How does a small helical protein grip a surface crowded with negative charge? This site on SMI1, a cell wall assembly regulator from Streptomycetaceae, mixes aspartates and glutamates with hydrophobic patches, so a binder must cover greasy side chains without stranding charged ones away from water.

The target sequence: MDSVQRIWLRIESALERLAPAVAAALPAGASEEQLVAAEQQLGVALPADVLDFYRRHDGLPGVHVSGYGPVHSLGQLLKDALERAEDADEPMDEEEDGEIRRDIGWSARWIPLIPQGNGDVVCVDLDPPTPERLGQIIDWTHEGWTADYLAPSWREYLDAFAAELEEDDRYELFADGFHWNDGQPLLMPRG

The starting binder, 65 residues folded into two helices: PTEQDREDAARNIGRKVRRLEATAAAFAALPDQGGPEGQRLIREYARNLRRYRFLTLLRRHWARQ

Predicted structure:
């Protein structure tokens, strides 16, 4: 498994080939002072792989990660997290236990990484039911307030994304961003 | 990836499939498929299909690890 630094180099190389303007627009990395300030405002210690991601570039603007949106800058992450914290700990009547807390609709320790613009969000989970799950990646759907497991860590999520960029010729730049080309406007199957 | 990771990913894939099916059914039931709700459901379907495809790639990537 590659380090986050090596994964970034793979993503950058793919973007330079496929969407050079997007590669050229990648932001500078966050400073250590910015990372510490973000952790203080969030009230959490971010996992090392999340910190390493932001050290190289402060987000991943203009790139849609296969049906999810662009990765937040730290500033966007903080704004999003603080806004969502207003709904934290709303009780849910769901099954207990498993990979993700099911007794609440939102946790202030689910840290938003990738927004969808509709309220859905991919998070790093810093509030799992067991310590082995700390840092797992989940998606959260605003309709129904449901979280689902995606990956064991941000590094593994990014490694899979980098592999997709390297192996799949369908990524290209559209007016709404750089994303996977599904080949046509999707038509609904008949009922 | 552990056996539990594989079970968790399979559960998420199942949810994505059910969401695709529910979105298609809601679209089919609309009296005006060309209207704003029809357009919303098409966009939702496309978004969830992309998510489903990425989940299948994640599982394939793990099988090679």
């Amino acid at each position: 498994m590659d380090s986050v630094q090596r994964i970034w180099l793979r993503i950058e190389s793919a973007l330079e080939r496929l969407a050079p303007a997007v590669a050229a627009a990648l932001p500078a990395g966050a400073s250590e002072e910015q990372l510490v300030a973000a952790e203080q405002q969030l009230g959490v210690a971010l996992p090392a792989d999340v910190l390493d991601f932001y050290r190289r570039h402060d987000g991943l603007p203009g790139v849609h990660v296969s049906g999810y949106g662009p990765v937040h800058s730290l500033g966007q992450l903080l704004k999003d997290a603080l806004e969502r914290a207003e709904d934290a700990d709303e009780p849910m009547d769901e099954e207990e236990d498993g990979e993700i807390r099911r007794d609440i609709g939102w946790s202030a320790r689910w840290i938003p990484l990738i927004p969808q613009g509709n309220g859905d969000v991919v998070c790093v989970d810093l509030d799992p039911p067991t310590p082995e799950r700390l840092g797992q990646i989940i998606d959260w759907t605003h309709e129904g307030w449901t979280a689902d497991y995606l990956a064991p860590s941000w590094r593994e999520y990014l490694d899979a994304f980098a592999a997709e960029l390297e192996e799949d010729d369908r990524y290209e730049l559209f007016a709404d961003g750089f994303h996977w080309n599904d080949g046509q406007p999707l038509l609904m199957p008949r009922g | 990836p552990t056996e539990q990771d594989r079970e968790d990913a399979a559960r998420n894939i199942g949810r994505k499939v059910r969401r695709l099916e529910a979105t298609a059914a809601a679209f089919a039931a609309l009296p005006d498929q060309g209207g704003p709700e029809g357009q919303r459901l098409i966009r939702e379907y496309a978004r969830n299909l992309r998510r489903y495809r990425f989940l299948t790639l994640l599982r394939r990537h793990w099988a090679r690890q």

Every structure and outcome here comes from comparing computed predictions, and none from measurement. Each mutant is built on the working design, the best so far, and judged against it.

## A46E

Q: Binder Ala46 has no steady contact with the target. What does A46E do?

A: Predicted binding is essentially unchanged, so the starting design stays. Glu46 meets target Pro185 and Asp182, where charge repulsion may cancel the added packing.

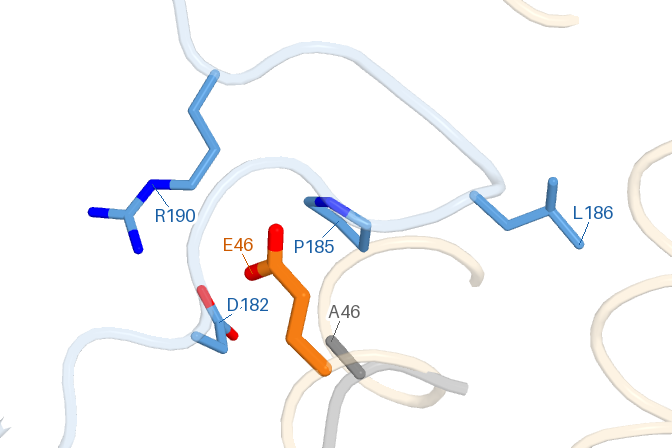
A46E beside target Asp182 and Pro185, with the old side chain gray, the new one orange and target residues blue. Dashes in these pictures mark polar contacts in a single prediction; the text counts only contacts that most of the models share.

## A9S and A24V

Q: Binder Ala9 grazes target Tyr149, and Ala24 grazes target Met188. How do A9S and A24V fare?

A: They bring a large predicted loss, and the binder cannot be placed confidently. Either the polar hydroxyl or the bulkier valine could be responsible.

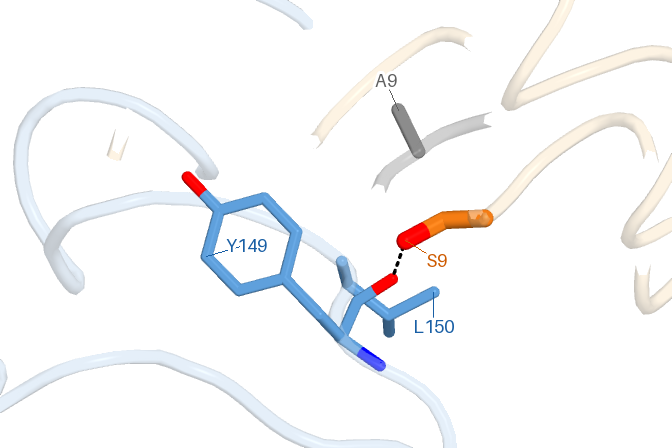
A9S near target Tyr149 and Leu150.

## R15Y and R53F

Q: Binder Arg15 forms a salt bridge with target Asp148, while Arg53 lies against target Trp180. What about R15Y with R53F?

A: Predicted binding is reduced, and no reliable arrangement emerges. Removing two positive charges plausibly weakens attraction to this acidic surface.

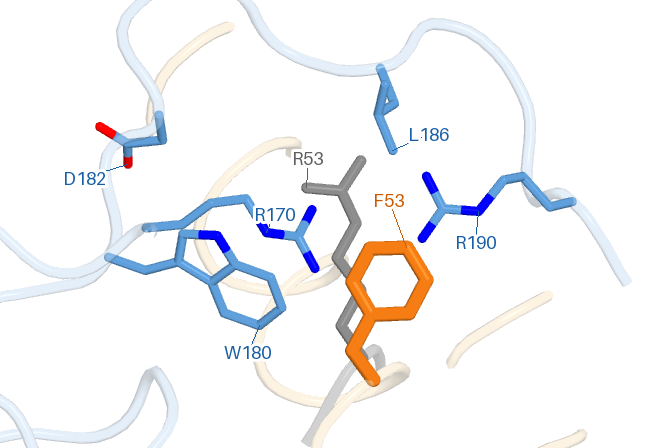
R53F near target Trp180 and Asp182.

## L58P

Q: Binder Leu58, in the second helix, brushes target Leu150, Glu156 and Ala160. What follows from L58P?

A: It is predicted to impair binding severely, leaving the binder's placement uncertain. Proline lacks a backbone hydrogen-bond donor and probably disrupts the helix.

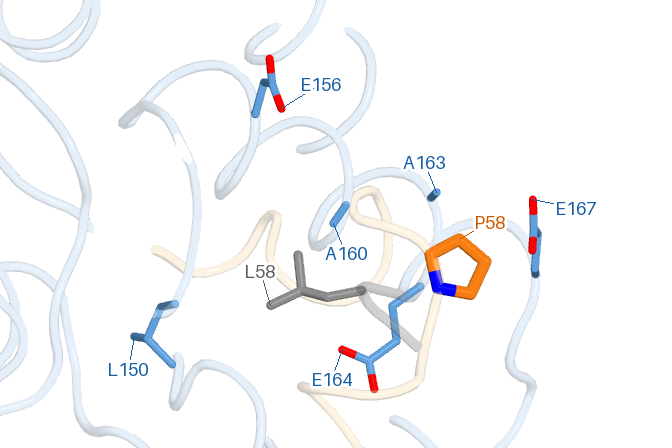
L58P overlaid on the earlier pose, near target Leu150, Glu156 and Ala160.

## E3R and R15K

Q: Binder Glu3 has no steady partner, and Arg15 pairs with target Asp148. What happens with E3R and R15K?

A: The result is a large predicted gain, and this mutant becomes the working design. The binder shifts: its Lys15 and Asn12 engage target Glu99, its Arg19 pairs with target Asp148, and its Asp5 leaves target Tyr149. Arg3 finds no steady partner but may help by making the binder more positive. Neither change can be credited alone.

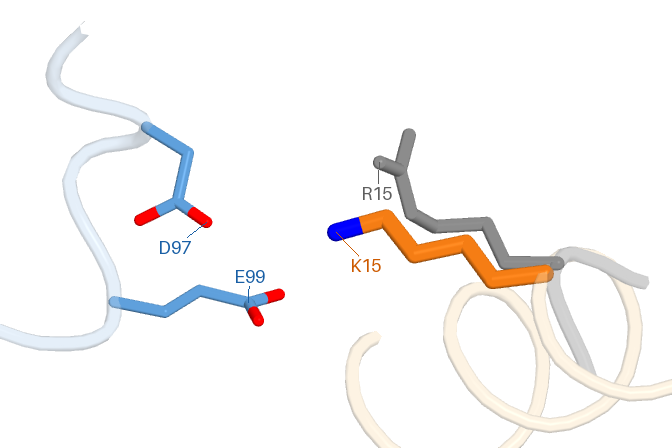
R15K near target Asp97 and Glu99, with the old binder overlaid on the new pose.

## R19N and L57K

Q: Binder Arg19 now bridges to target Asp148, and Leu57 rests on target Ala160 and Glu164. What do R19N and L57K do?

A: Predicted binding is sharply reduced. In a shifted pose, Asn19 has no partner, and Lys57 pairs with target Asp168 but leaves Ala160. Binder Lys15 switches from target Glu99 to Asp148. The new salt bridges apparently cannot repay the lost contacts.

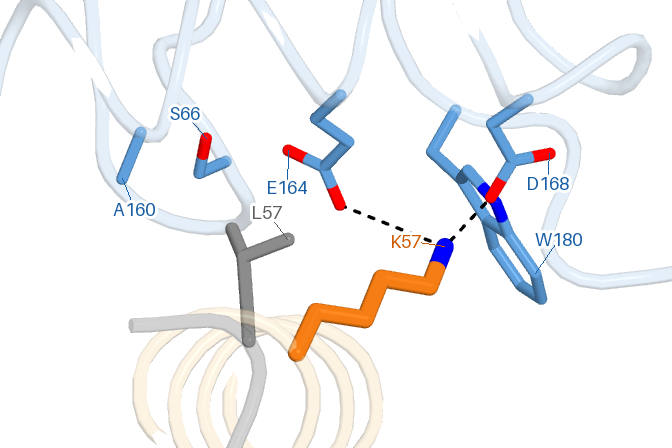
L57K among target Ala160, Glu164 and Asp168.

## L49M and R50M

Q: Binder Leu49 skims target Leu186, and Arg50 lies against target Gly67 and Tyr68. How do L49M and R50M compare?

A: They produce a large predicted loss. Met49 makes no steady contact, while Met50 meets target Gly67 and Pro189. The binder moves, and its Asn12 loses target Glu99 and Tyr149, which may matter more than either local difference.

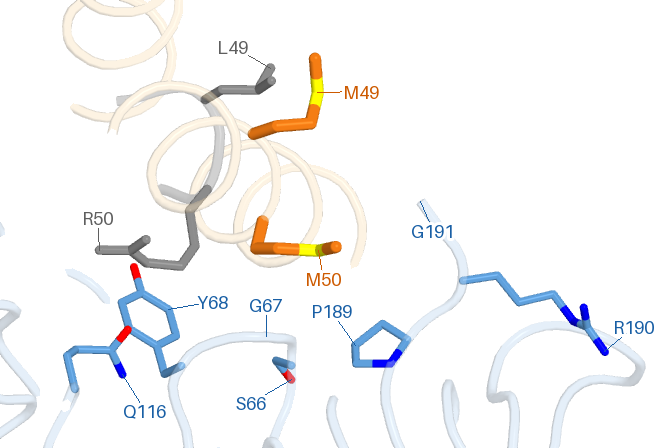
R50M and L49M, with target Gly67, Tyr68 and Pro189.

## R11K and R53I

Q: Binder Arg11 pairs with target Glu99, while Arg53 contacts target Trp180 and Asp182. What comes of R11K with R53I?

A: The pair is predicted to impair binding greatly. Lys11 keeps its salt bridge, but Ile53 only grazes target Phe174. The pose shifts, and binder Arg43 loses target Glu143. Lost packing at position 53 is a plausible cause, though not isolated here.

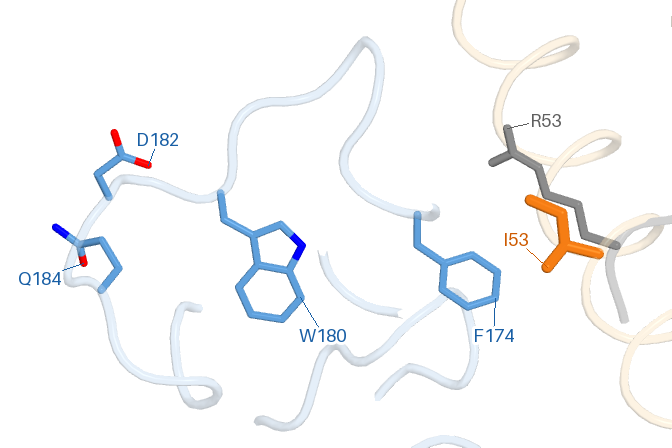
R53I near target Phe174, Trp180 and Asp182.

## L20I and I42M

Q: Binder Leu20 has no steady target contact, and Ile42 just reaches target Met188. Do L20I and I42M matter?

A: Yes, the predicted loss is large, and no trustworthy pose remains. The contacts do not explain why.

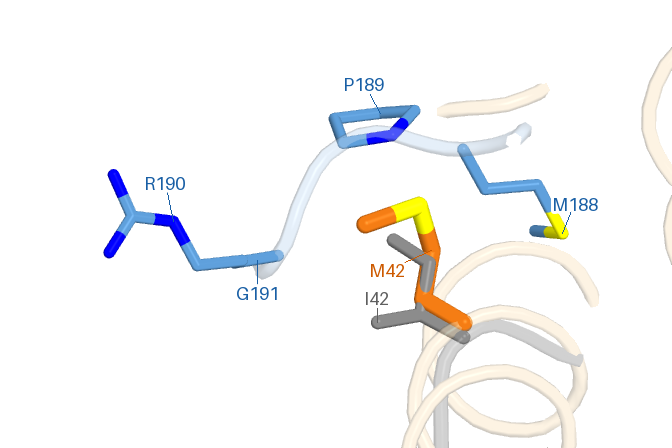
I42M overlaid on the earlier pose, near target Met188 and Pro189.

## A9V

Q: Binder Ala9 lightly touches target Tyr149. What does A9V do?

A: It is predicted to improve binding and joins the working design. Val9 still only brushes that tyrosine, and binder Arg53 loses its salt bridge to target Asp182. Extra hydrophobic surface may help, but the contacts offer no clear explanation.

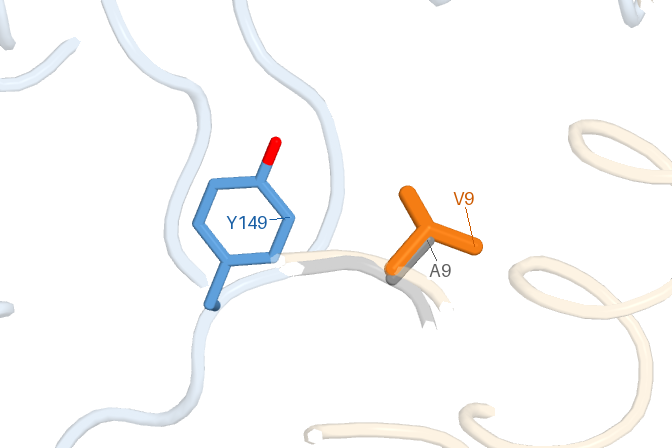
A9V beside target Tyr149.

## A24L

Q: Binder Ala24 sits against target Met188. How does A24L fare?

A: Predicted binding is greatly reduced, with no dependable placement of the binder. Leucine probably crowds the methionine, which would also fit the earlier loss involving A24V.

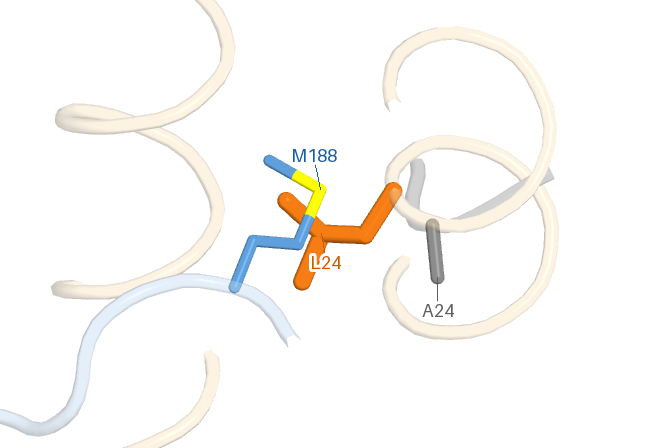
A24L overlaid on the earlier pose, beside target Met188.

## A24G and R50I

Q: Binder Ala24 contacts target Met188, and Arg50 contacts target Gly67 and Tyr68. What about A24G with R50I?

A: Predicted binding holds about level, and neither change is kept. Gly24 loses its contact, while Ile50 retains target Tyr68. Position 24 seems to tolerate shrinking better than growing, and position 50 may not need a charge.

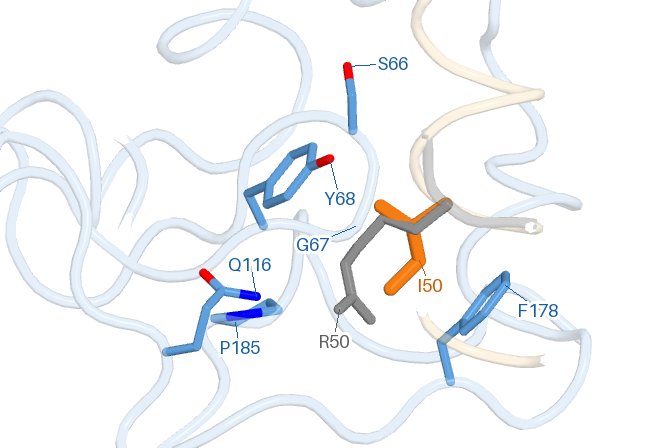
R50I near target Gly67 and Tyr68.

## N12W and I42W

Q: Binder Asn12 hydrogen-bonds to target Glu99 and leans on Tyr149, while binder Ile42 skims target Leu187 and Met188. What do N12W and I42W bring?

A: There is no clear predicted gain or loss, so the working design stands. Trp12 keeps both partners and adds target Asp148, but binder Lys16 loses its packing there, perhaps an even trade. Trp42 makes no steady contact.

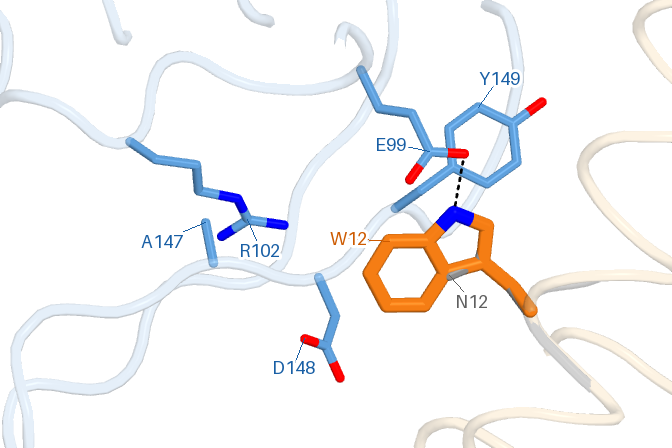
N12W among target Glu99, Asp148 and Tyr149.

## R11Q and R47E

Q: Binder Arg11 pairs with target Glu99, and Arg47 engages target Thr141 and Glu143. What follows from R11Q and R47E?

A: This mutant shows a predicted loss. Gln11 has no partner, and Glu47 faces target Asp120 and Glu143. Broken salt bridges and repulsion likely outweigh a new pairing of binder Arg50 with target Asp139.

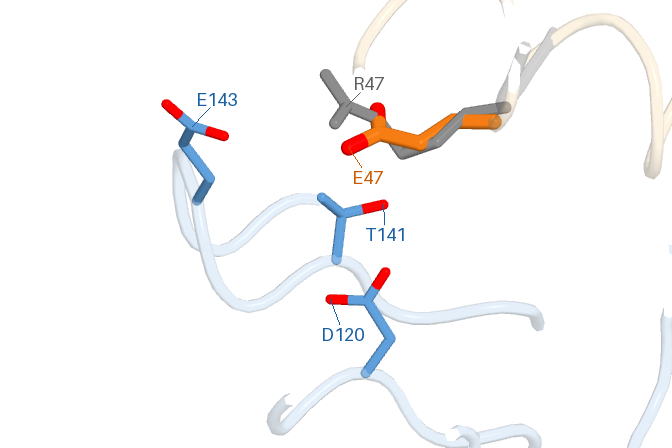
R47E near target Asp120, Thr141 and Glu143.

## Q4L and R50K

Q: Binder Gln4 grazes target Arg133, and Arg50 rests on target Gly67 and Tyr68. How do Q4L and R50K perform?

A: Predicted binding is about the same, and neither is carried forward. Leu4 meets target Glu132, while Lys50 adds hydrogen bonds to target Gln116 and the Gly67 backbone. Such bonds may do little more than replace those made with water.

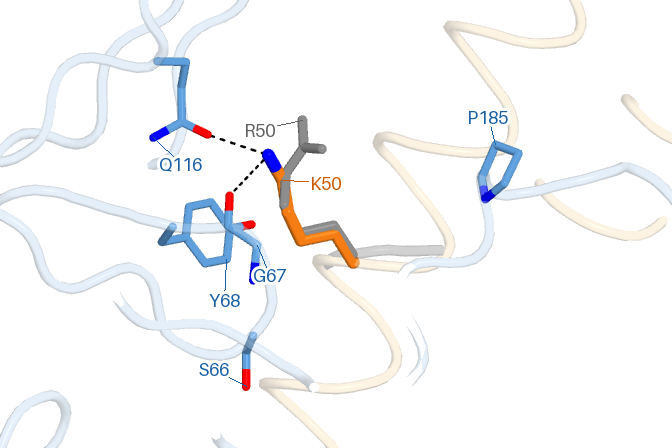
R50K near target Gly67, Tyr68 and Gln116.

## P1K and Q65R

Q: At the binder's ends, Pro1 brushes target Glu156 and Gln65 brushes target Asp159. What do P1K and Q65R do?

A: They are predicted to impair binding. Lys1 forms a salt bridge with target Glu156, and Arg65 has no steady partner. These contacts leave the loss unexplained.

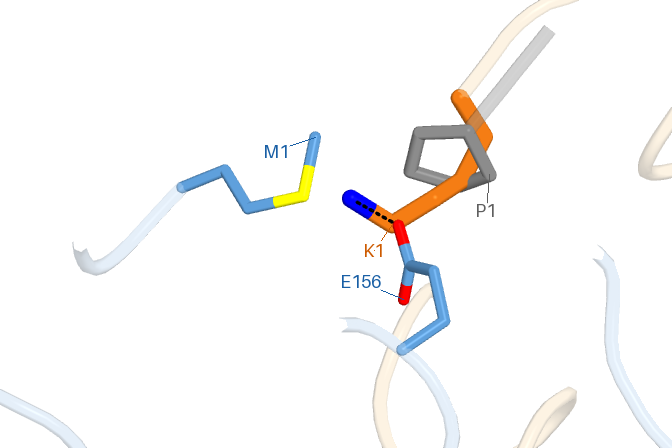
P1K near target Met1 and Glu156.

## R19I

Q: Binder Arg19 pairs with target Asp148. What happens with R19I?

A: Predicted binding is effectively unchanged, and the working design keeps arginine. Ile19 makes no steady contact, so this bridge looks dispensable, perhaps because binder Lys16 and Arg51 also serve that aspartate. This hints that L57K drove the earlier loss with R19N.

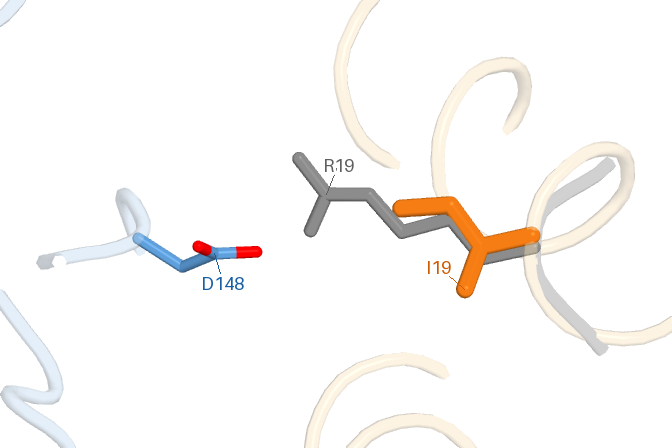
R19I beside target Asp148.

## D8Q and R50D

Q: Binder Asp8 pairs with target Arg133 beside Glu99 and Tyr149, and binder Arg50 touches target Gly67 and Tyr68. What about D8Q with R50D?

A: A large predicted loss follows. Gln8 trades the salt bridge for hydrogen bonds to target Glu99 and Arg133, Asp50 scarcely reaches target Gly67, and binder Arg51 loses target Asp148. The lost bridges and a new acid facing an acidic target may both contribute.

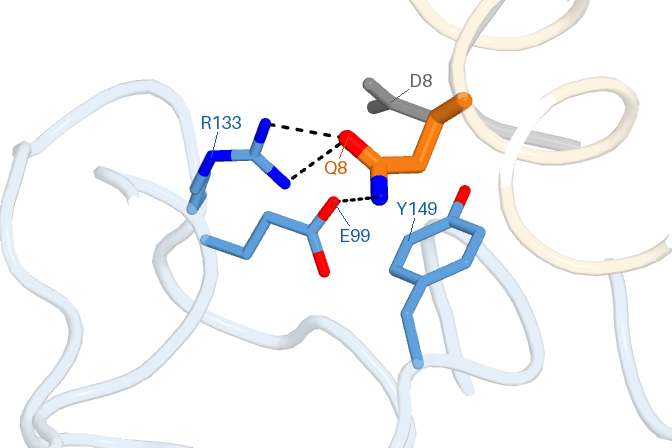
D8Q among target Glu99, Arg133 and Tyr149.

## What this target wants

The best design carries E3R, A9V and R15K, a large predicted gain over the start: PTRQDREDVARNIGKKVRRLEATAAAFAALPDQGGPEGQRLIREYARNLRRYRFLTLLRRHWARQ

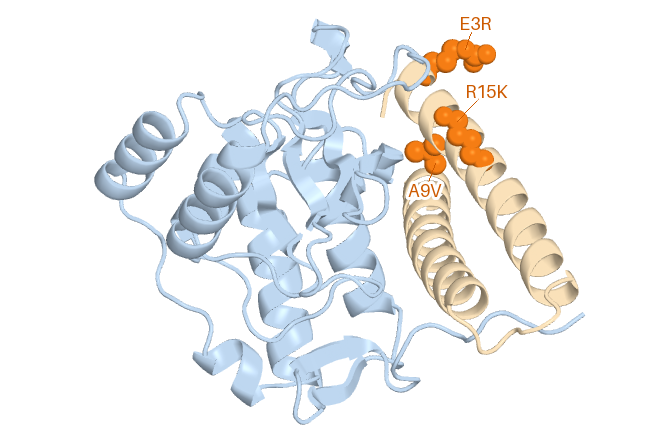
The final complex, with the target pale blue, the binder pale orange and side chains that differ from the start as orange spheres.

The predictions favor positive side chains placed opposite the target's acids. Binder Arg11 and Lys15 meet target Glu99, binder Lys16 and Arg51 meet target Asp148, and binder Arg43 and Arg47 meet target Glu143. Binder Asp8 supplies the reverse pairing with target Arg133.

They also favor hydrophobic and aromatic packing. Binder Phe54, Leu55, Leu57, Leu58, His61 and Trp62 cover the target's stretch from Tyr149 to Glu164, and binder Arg53 lies on target Trp180. Binder Phe27 and a small residue at position 24 accommodate target Met188, while valine is preferred to alanine at position 9.

Binder positions 12, 19 and 50 accept some variety. The predictions argue against proline in the second helix, bulk at 24 and, on the evidence of paired changes, acids at 47 or 50 and replacing Arg53. An extra salt bridge alone is no promise of a predicted gain.